# Editing a minibinder against the heme-degrading monooxygenase HmoA

The target is HmoA, a heme-degrading monooxygenase from Archaea, and the sequence used here may represent a single domain of it. The site is a patch of helices and neighboring loops, where hydrophobic side chains lie among polar and charged ones.

Target sequence: MINVGLYYKVKPGHEKDFESTFGNVVKLLKSGDTGFIDGKLYREVDDPSEYMIYTEWKDLESFEKFIKMKEYHETVDYGKTILETTPRHKIFGSSA

Starting minibinder, 86 residues: GPPLSFLSSKSRRIFEIFYDYLSEAGGVSPRLAEYLDAARSARSKEEFRRIIRQISASDFEGLPPPAFFVAYLGFPLLKKALAREQ

This is the structural model for those sequences.
Amino acid sequence: MINVGLYYKVKPGHEKDFESTFGNVVKLLKSGDTGFIDGKLYREVDDPSEYMIYTEWKDLESFEKFIKMKEYHETVDYGKTILETTPRHKIFGSSA
Amino acid sequence: GPPLSFLSSKSRRIFEIFYDYLSEAGGVSPRLAEYLDAARSARSKEEFRRIIRQISASDFEGLPPPAFFVAYLGFPLLKKALAREQ
């Protein structure tokens, strides 16, 4: 199992669209054979445009398949319309 | 019985997720709407597969970017799930 924190800055006024997209993406990833286990959306307490999605995946390969698809979409219309900055992520494994 | 009961629960769930979302989104073309409604009303697995096979990435043009992403993710997942059914 691995965990991935995904970090987003959303353009003001597009927060609802971003949250809706997250909800539907999670439903699809849980329903498909994707290796996705779970995801939770967090919003920065002092900046309503800042989000972190904390995800859990069966393995790194599963996350890498997803991130290729997501990065393509974010470099085209979605990123230009919804996101303020280029998203980043950090991948965590067990220290044991 | 319930709509699309001839599909596996996985295939039905994937379709329902993006169908419900796209039905609420603006920018769904008349052509895409016709495909989605026909697929939802399909009476057999073979009819459903035939309709889904006609849908292409160009049919997602004009969708708002959030809806486009949901369709772009969901459609390959649906095709994969259908390919694993009898």
């Amino acid at each position: 199992m691995i965990n991935v924190g995904l970090y987003y800055k959303v353009k003001p006024g597009h927060e609802k669209d971003f949250e809706s997209t997250f909800g539907n993406v999670v439903k699809l990833l849980k329903s498909g054979d994707t290796g996705f286990i779970d995801g939770k959306l967090y919003r920065e307490v002092d900046d309503p445009s800042e989000y972190m999605i904390y995800t859990e995946w069966k393995d790194l390969e599963s996350f890498e398949k997803f991130i290729k698809m997501k990065e393509y979409h974010e470099t085209v219309d979605y990123g230009k319309t919804i996101l303020e900055t280029t998203p980043r992520h950090k991948i965590f494994g067990s220290s044991a | 019985g319930p709509p699309l009961s001839f599909l596996s629960s996985k295939s039905r769930r994937i379709f329902e997720i993006f169908y419900d979302y796209l039905s609420e989104a603006g920018g769904v073309s008349p052509r895409l709407a016709e495909y989605l409604d026909a697929a939802r009303s399909a009476r057999s697995k073979e009819e459903f597969r035939r309709i889904i096979r006609q849908i292409s990435a160009s049919d997602f043009e004009g969708l708002p970017p959030p809806a486009f992403f949901v369709a772009y993710l969901g459609f390959p997942l649906l095709k994969k799930a259908l390919a694993r059914e009898q």

Target Val25, Leu28, Leu29 and Met69 supply much of the site's nonpolar surface, with Asn24, Ser31, Asp33 and His73 nearby. The binder meets them with helix 1, helix 5 and the loop leading into helix 5.

All structures and binding effects described here are computed, and none has been measured. Each mutant is built on the best design so far, called the reference, and compared with it.

## p.Ile14Thr

Binder Ile14, in helix 1, rests against target Ser31. The p.Ile14Thr variant is predicted to bind the target less avidly than the reference, so the starting design stays.

The mutant cannot be placed reliably on the target, which leaves its contacts unknown. Threonine keeps isoleucine's branched shape but is smaller and more polar, so lost nonpolar surface is a plausible cause.

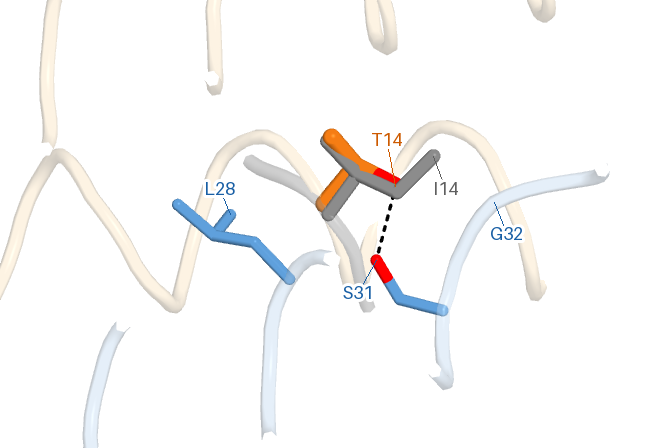
The p.Ile14Thr edit, with the old side chain in gray, the new one in orange, and target Leu28, Ser31 and Gly32 in blue. These views use one predicted model apiece and draw its polar contacts as dashes; the text goes by what most predictions agree on, which may be fewer bonds.

## p.Ile14Ser

The same isoleucine beside target Ser31 now becomes serine. Introduced into this binder, p.Ile14Ser is a large predicted setback for binding, and it is dropped.

Again, no trustworthy bound arrangement emerges. Serine has even less carbon than threonine and fares worse, which suggests that this position depends on hydrophobic bulk.

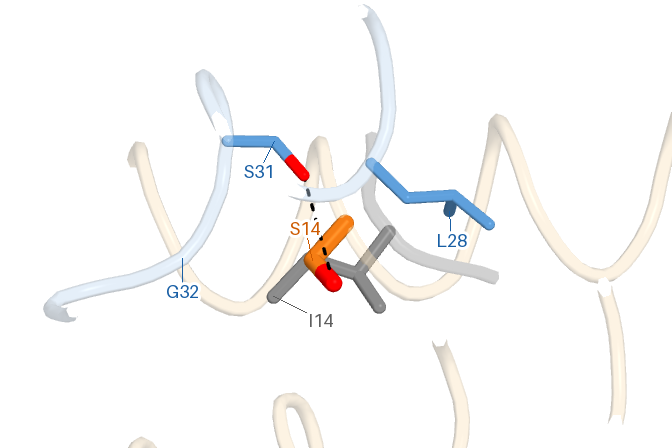
The p.Ile14Ser edit with target Leu28, Ser31 and Gly32.

## p.Pro76Arg

Binder Pro76 sits within helix 5 and has no consistent contact with the target. The predicted binding outcome for p.Pro76Arg, compared with the reference, is a gain. This mutant becomes the reference.

Arg76 only grazes target Met69, and binder Tyr72 loses its contact with the target's own Tyr72. So little new contact is unlikely to explain the gain. Proline lacks the backbone NH needed for helical hydrogen bonding, so replacing it may steady the helix that carries most of the interface.

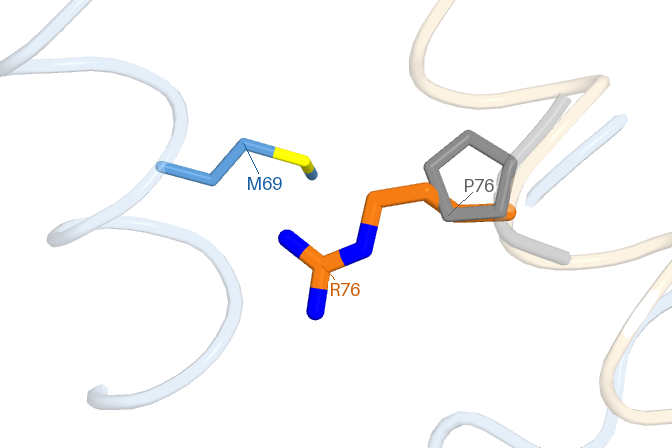
The p.Pro76Arg edit with target Met69.

## p.Ile14Thr alongside Arg76

With Arg76 in place, binder Ile14 still leans on target Ser31. Introduce p.Ile14Thr here and what you get is a decline in predicted binding, so isoleucine stays.

This time Thr14 is modelled with a hydrogen bond to target Ser31, and binder Pro65 picks up a contact with target Lys80. A surface hydrogen bond must compete with water, and it probably repays less than the isoleucine's packing provides.

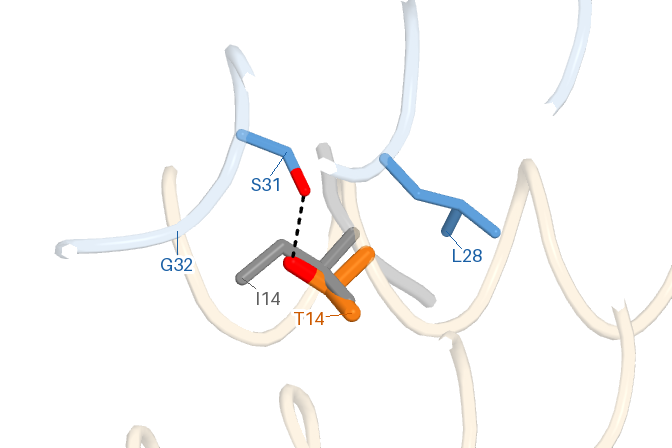
The p.Ile14Thr edit beside target Leu28, Ser31 and Gly32.

## p.Tyr72Leu

Binder Tyr72, in helix 5, lies against target Met69 and His73. The p.Tyr72Leu change seems to do little to predicted binding, and it is not kept.

Leu72 holds on to His73 but no longer reaches Met69, while binder Phe68 loses its contact with His73. These contacts appear dispensable, or perhaps leucine's preference for helices offsets their loss.

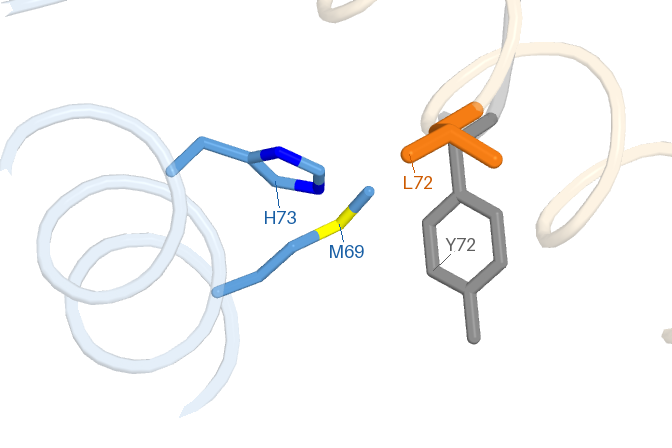
The p.Tyr72Leu edit with target Met69 and His73.

## p.Phe68Arg

Early in helix 5, binder Phe68 also touches target His73. The p.Phe68Arg variant is expected to bind about as well as the reference, which stays unchanged.

Arg68 just brushes target Glu74. Binder Phe69 trades target Lys70 and His73 for Glu71 and Tyr72, binder Pro66 gains target Thr21, and binder Pro65 loses target Asp77. The gains and losses in this reshuffle may roughly cancel.

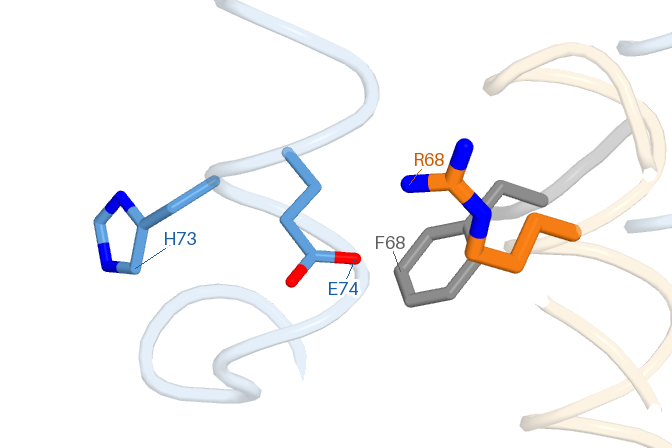
The p.Phe68Arg edit with target His73 and Glu74.

## p.Ile17Trp

Binder Ile17, in helix 1, nestles against target Lys27 and Leu28. In this binder, p.Ile17Trp is a major setback for computed binding, and it is discarded.

The mutant's position on the target is too uncertain for its contacts to be read. Tryptophan is hydrophobic too, but its broad, rigid ring system may not fit a space that suits isoleucine.

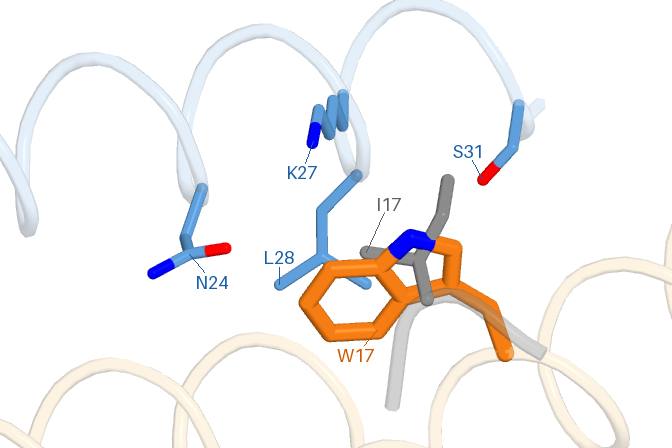
The p.Ile17Trp edit with target Asn24, Lys27, Leu28 and Ser31.

## p.Leu77Val

Binder Leu77, in helix 5, contacts target Leu28 and Thr34. Against the reference, the predicted outcome for p.Leu77Val is a wash, and leucine stays.

The shorter valine makes only glancing contact with target Leu28, Gly32 and Thr34. Elsewhere, binder Pro65 gains target Lys80 and binder Pro66 gains target Ile82. Either close packing at position 77 matters little, or the loop contacts make up for it.

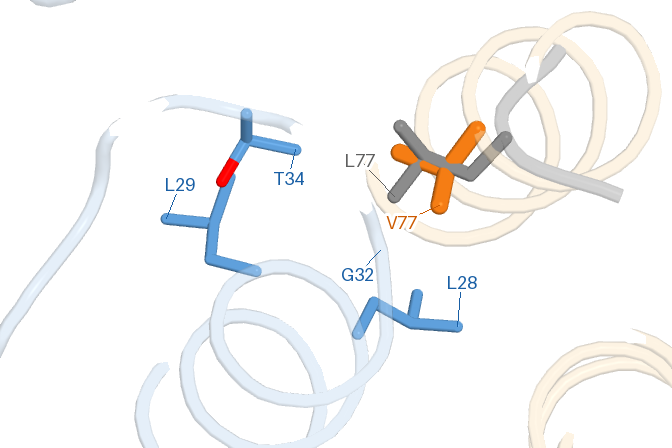
The p.Leu77Val edit with target Leu28, Leu29, Gly32 and Thr34.

## p.Phe75Leu

Binder Phe75 belongs to helix 5 but makes no lasting contact with the target. Introduce p.Phe75Leu and the result is an improvement in modelled binding. The new reference carries both Leu75 and Arg76.

Leu75 has no steady target partner either. Binder Pro66 gains target Thr21 and Ile82, while binder Pro65 loses target Asp77 and binder Tyr72 loses target His73. These shifts do not clearly explain the gain. Leucine may help helix 5 form or settle against the rest of the binder.

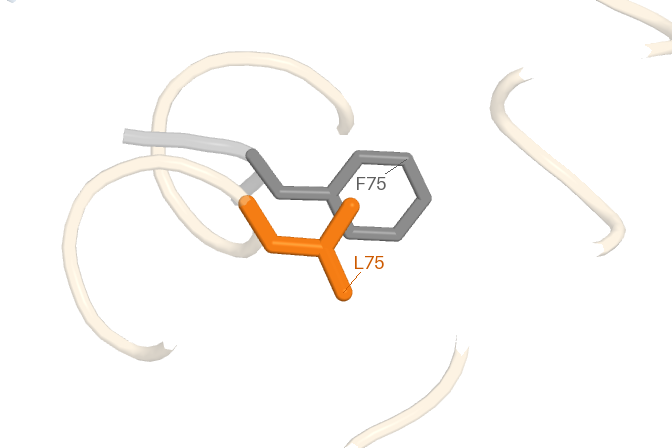
The p.Phe75Leu edit, with no target residue close enough to be drawn.

## p.Phe68Tyr

This edit adds a hydroxyl to binder Phe68, whose ring rests on target His73. The p.Phe68Tyr change appears to leave predicted binding about where it is, so the reference stands.

Tyr68 keeps the His73 contact, and binder Tyr72 regains its own. With both arginine and tyrosine tolerated, position 68 seems to have room for polar groups.

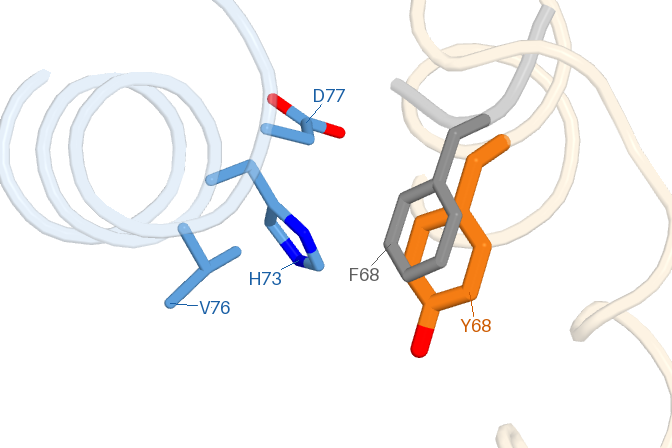
The p.Phe68Tyr edit with target His73, Val76 and Asp77.

## p.Phe69Asp

Binder Phe69, in helix 5, sits among target Val25, Phe66, Lys70 and His73, and makes a backbone hydrogen bond to His73. The p.Phe69Asp variant is predicted to bind far less avidly than the reference and is dropped.

Asp69 touches only His73, without the hydrogen bond. Binder Tyr72 gains that histidine as a partner, while binder Pro66 loses target Thr21. The likely cost is twofold: a large ring disappears from a mostly nonpolar patch, and a charge that prefers water takes its place.

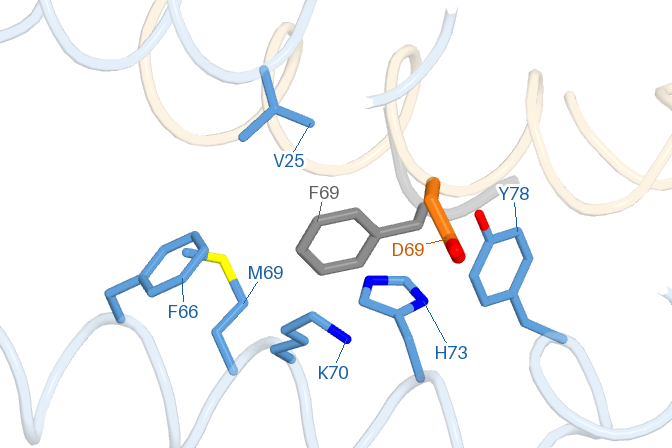
The p.Phe69Asp edit with target Val25, Phe66, Met69, Lys70, His73 and Tyr78.

## p.Leu73Ala

One helical turn along, binder Leu73 presses against target Val25, Leu28, Leu29 and Met69. Introduced into this binder, p.Leu73Ala is a severe setback for predicted binding. Leucine is retained.

There is no dependable picture of the mutant complex. Alanine suits helices, so the more probable problem is that its lone methyl group leaves this hydrophobic cluster uncovered.

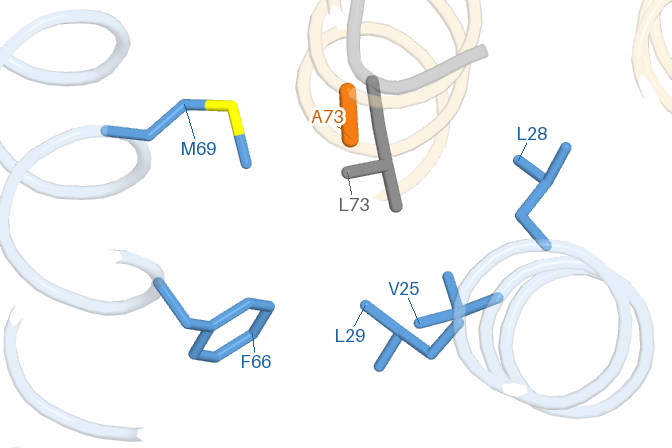
The p.Leu73Ala edit with target Val25, Leu28, Leu29, Phe66 and Met69.

## p.Pro66Gly

Binder Pro66, in the loop before helix 5, contacts target Thr21 and Ile82. With the reference as the point of comparison, the computed outcome for p.Pro66Gly is a gain. Gly66 joins Leu75 and Arg76 in the new reference.

Glycine only skims target Thr21, Asp77 and Lys80, so direct contact does not account for the result. Swapping the most restricted backbone for the most flexible one may let the loop and the adjoining helix sit more comfortably on the target.

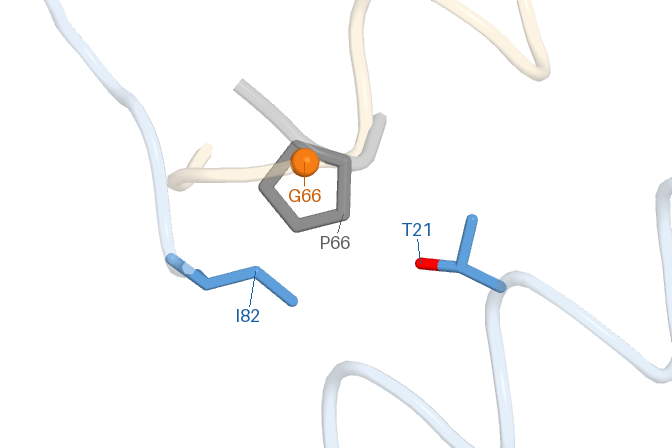
The p.Pro66Gly edit with target Thr21 and Ile82.

## p.Tyr72Phe

In this reference, binder Tyr72 touches target Met69 and His73, and the edit removes its hydroxyl. The p.Tyr72Phe change seems to make little difference to predicted binding and is not carried forward.

Phe72 preserves both contacts, and binder Pro65 gains target Ile82. Together with the leucine mutant, this suggests that position 72 needs neither the hydroxyl nor an aromatic ring.

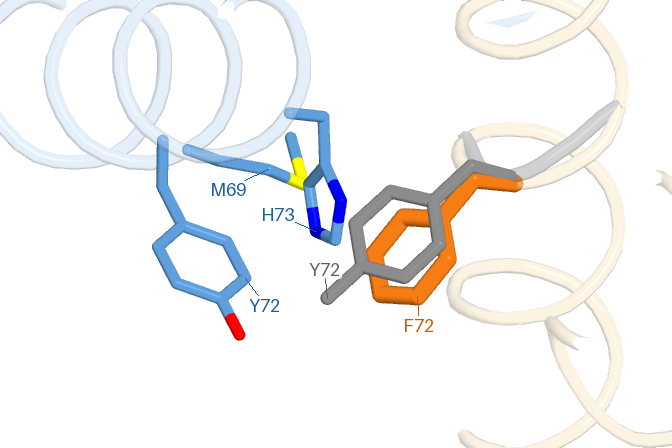
The p.Tyr72Phe edit with the target's Met69, Tyr72 and His73.

## p.Ser58Met

Binder Ser58, in helix 4, makes faint contact with target Tyr78. The p.Ser58Met variant is expected to bind about as well as the reference, so serine stays.

Despite its length, Met58 finds no regular partner on the target. Binder Asp59 gains a hydrogen bond to target Tyr78, and binder Val70 loses target Thr21. Position 58 probably lies too far out for added hydrophobic bulk to help.

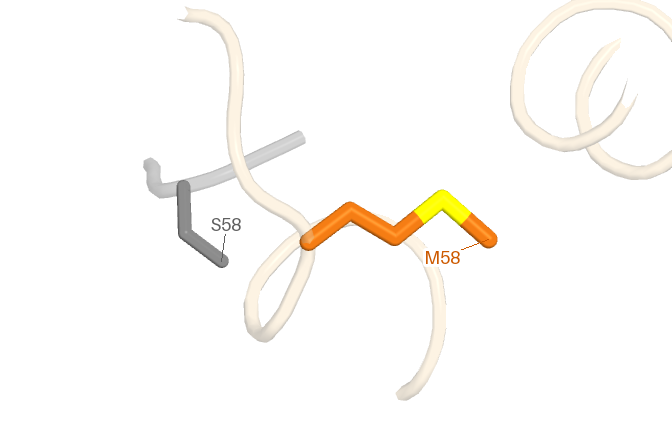
The p.Ser58Met edit, with the old binder laid onto the new pose and no target residue close enough to be drawn.

## p.Leu73Tyr

This edit puts tyrosine where binder Leu73 meets target Val25, Leu28, Leu29 and Met69. In this binder, p.Leu73Tyr is a setback for modelled binding, and the reference holds.

Tyr73 keeps target Leu28, Leu29 and Met69 and reaches Phe66, but loses Val25. A flat ring with a polar tip probably matches this cluster less well than leucine does. The larger loss with alanine suggests that an imperfect fit still beats an empty space.

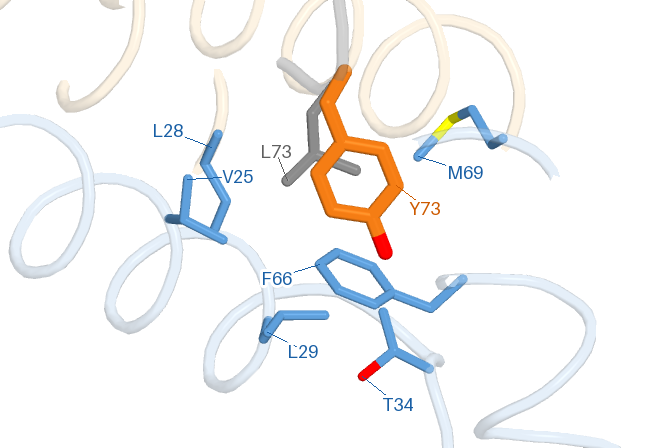
The p.Leu73Tyr edit with target Val25, Leu28, Leu29, Thr34, Phe66 and Met69.

## p.Glu61Asp

Binder Glu61, in helix 4, lies along target Tyr78. Relative to the reference, the predicted binding outcome for p.Glu61Asp is a wash, and the edit is left behind.

Aspartate carries the same charge on a shorter side chain. It exchanges the Tyr78 contact for a backbone hydrogen bond to target Lys80, and binder Phe68 also lets go of Tyr78. This looks like a roughly even trade.

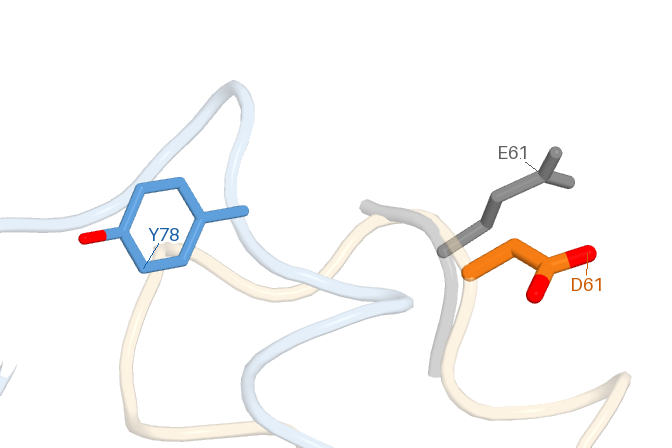
The p.Glu61Asp edit with target Tyr78.

## p.Val70Met

Binder Val70, in helix 5, sits against target Thr21 and Asn24. Introduce p.Val70Met and you get a decline in predicted binding, so valine stays.

Met70 keeps target Asn24 and extends to Val25 and Leu28, but gives up Thr21. Binder Phe68 also loses target Tyr78. The longer side chain may crowd a surface that binder Ile17, Phe69 and Leu73 already cover.

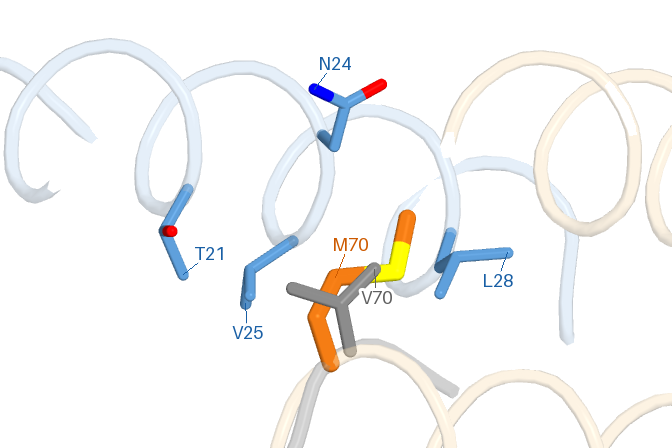
The p.Val70Met edit with target Thr21, Asn24, Val25 and Leu28.

## The design with p.Pro66Gly, p.Phe75Leu and p.Pro76Arg

The best design overall combines p.Pro66Gly, p.Phe75Leu and p.Pro76Arg. It is predicted to bind far better than the starting design, and its interface is modelled with confidence.

Final sequence: GPPLSFLSSKSRRIFEIFYDYLSEAGGVSPRLAEYLDAARSARSKEEFRRIIRQISASDFEGLPPGAFFVAYLGLRLLKKALAREQ

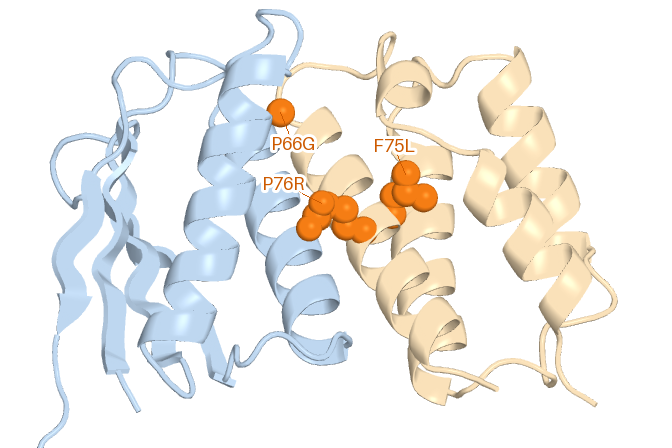
The final complex, with the target in pale blue, the binder in pale orange, and side chains that differ from the start as orange spheres.

## What HmoA wants from a binder

The predictions favor a closely fitted hydrophobic center. Binder Phe69 supplies a large nonpolar ring between target Val25, Phe66 and His73, while binder Leu73 fits against target Val25, Leu28, Leu29 and Met69. Helix 1 supports them with isoleucines at positions 14 and 17, and compact valine is preferred to methionine at 70.

Binder positions 58, 61, 68, 72 and 77 tolerate the replacements tried, with no clear predicted gain. In the final model, binder Arg84 forms a salt bridge with target Asp33, and binder Lys80 hydrogen bonds to that residue's backbone, although no edit tests either contact.

The predictions also favor glycine at 66, leucine at 75 and arginine at 76. These residues make little direct contact with the target, so they probably work through the shape of helix 5 and its preceding loop. The changes to avoid, on the same computed evidence, are small polar residues at 14, tryptophan's bulk at 17, aspartate at 69, methionine's length at 70, and either alanine or tyrosine at 73.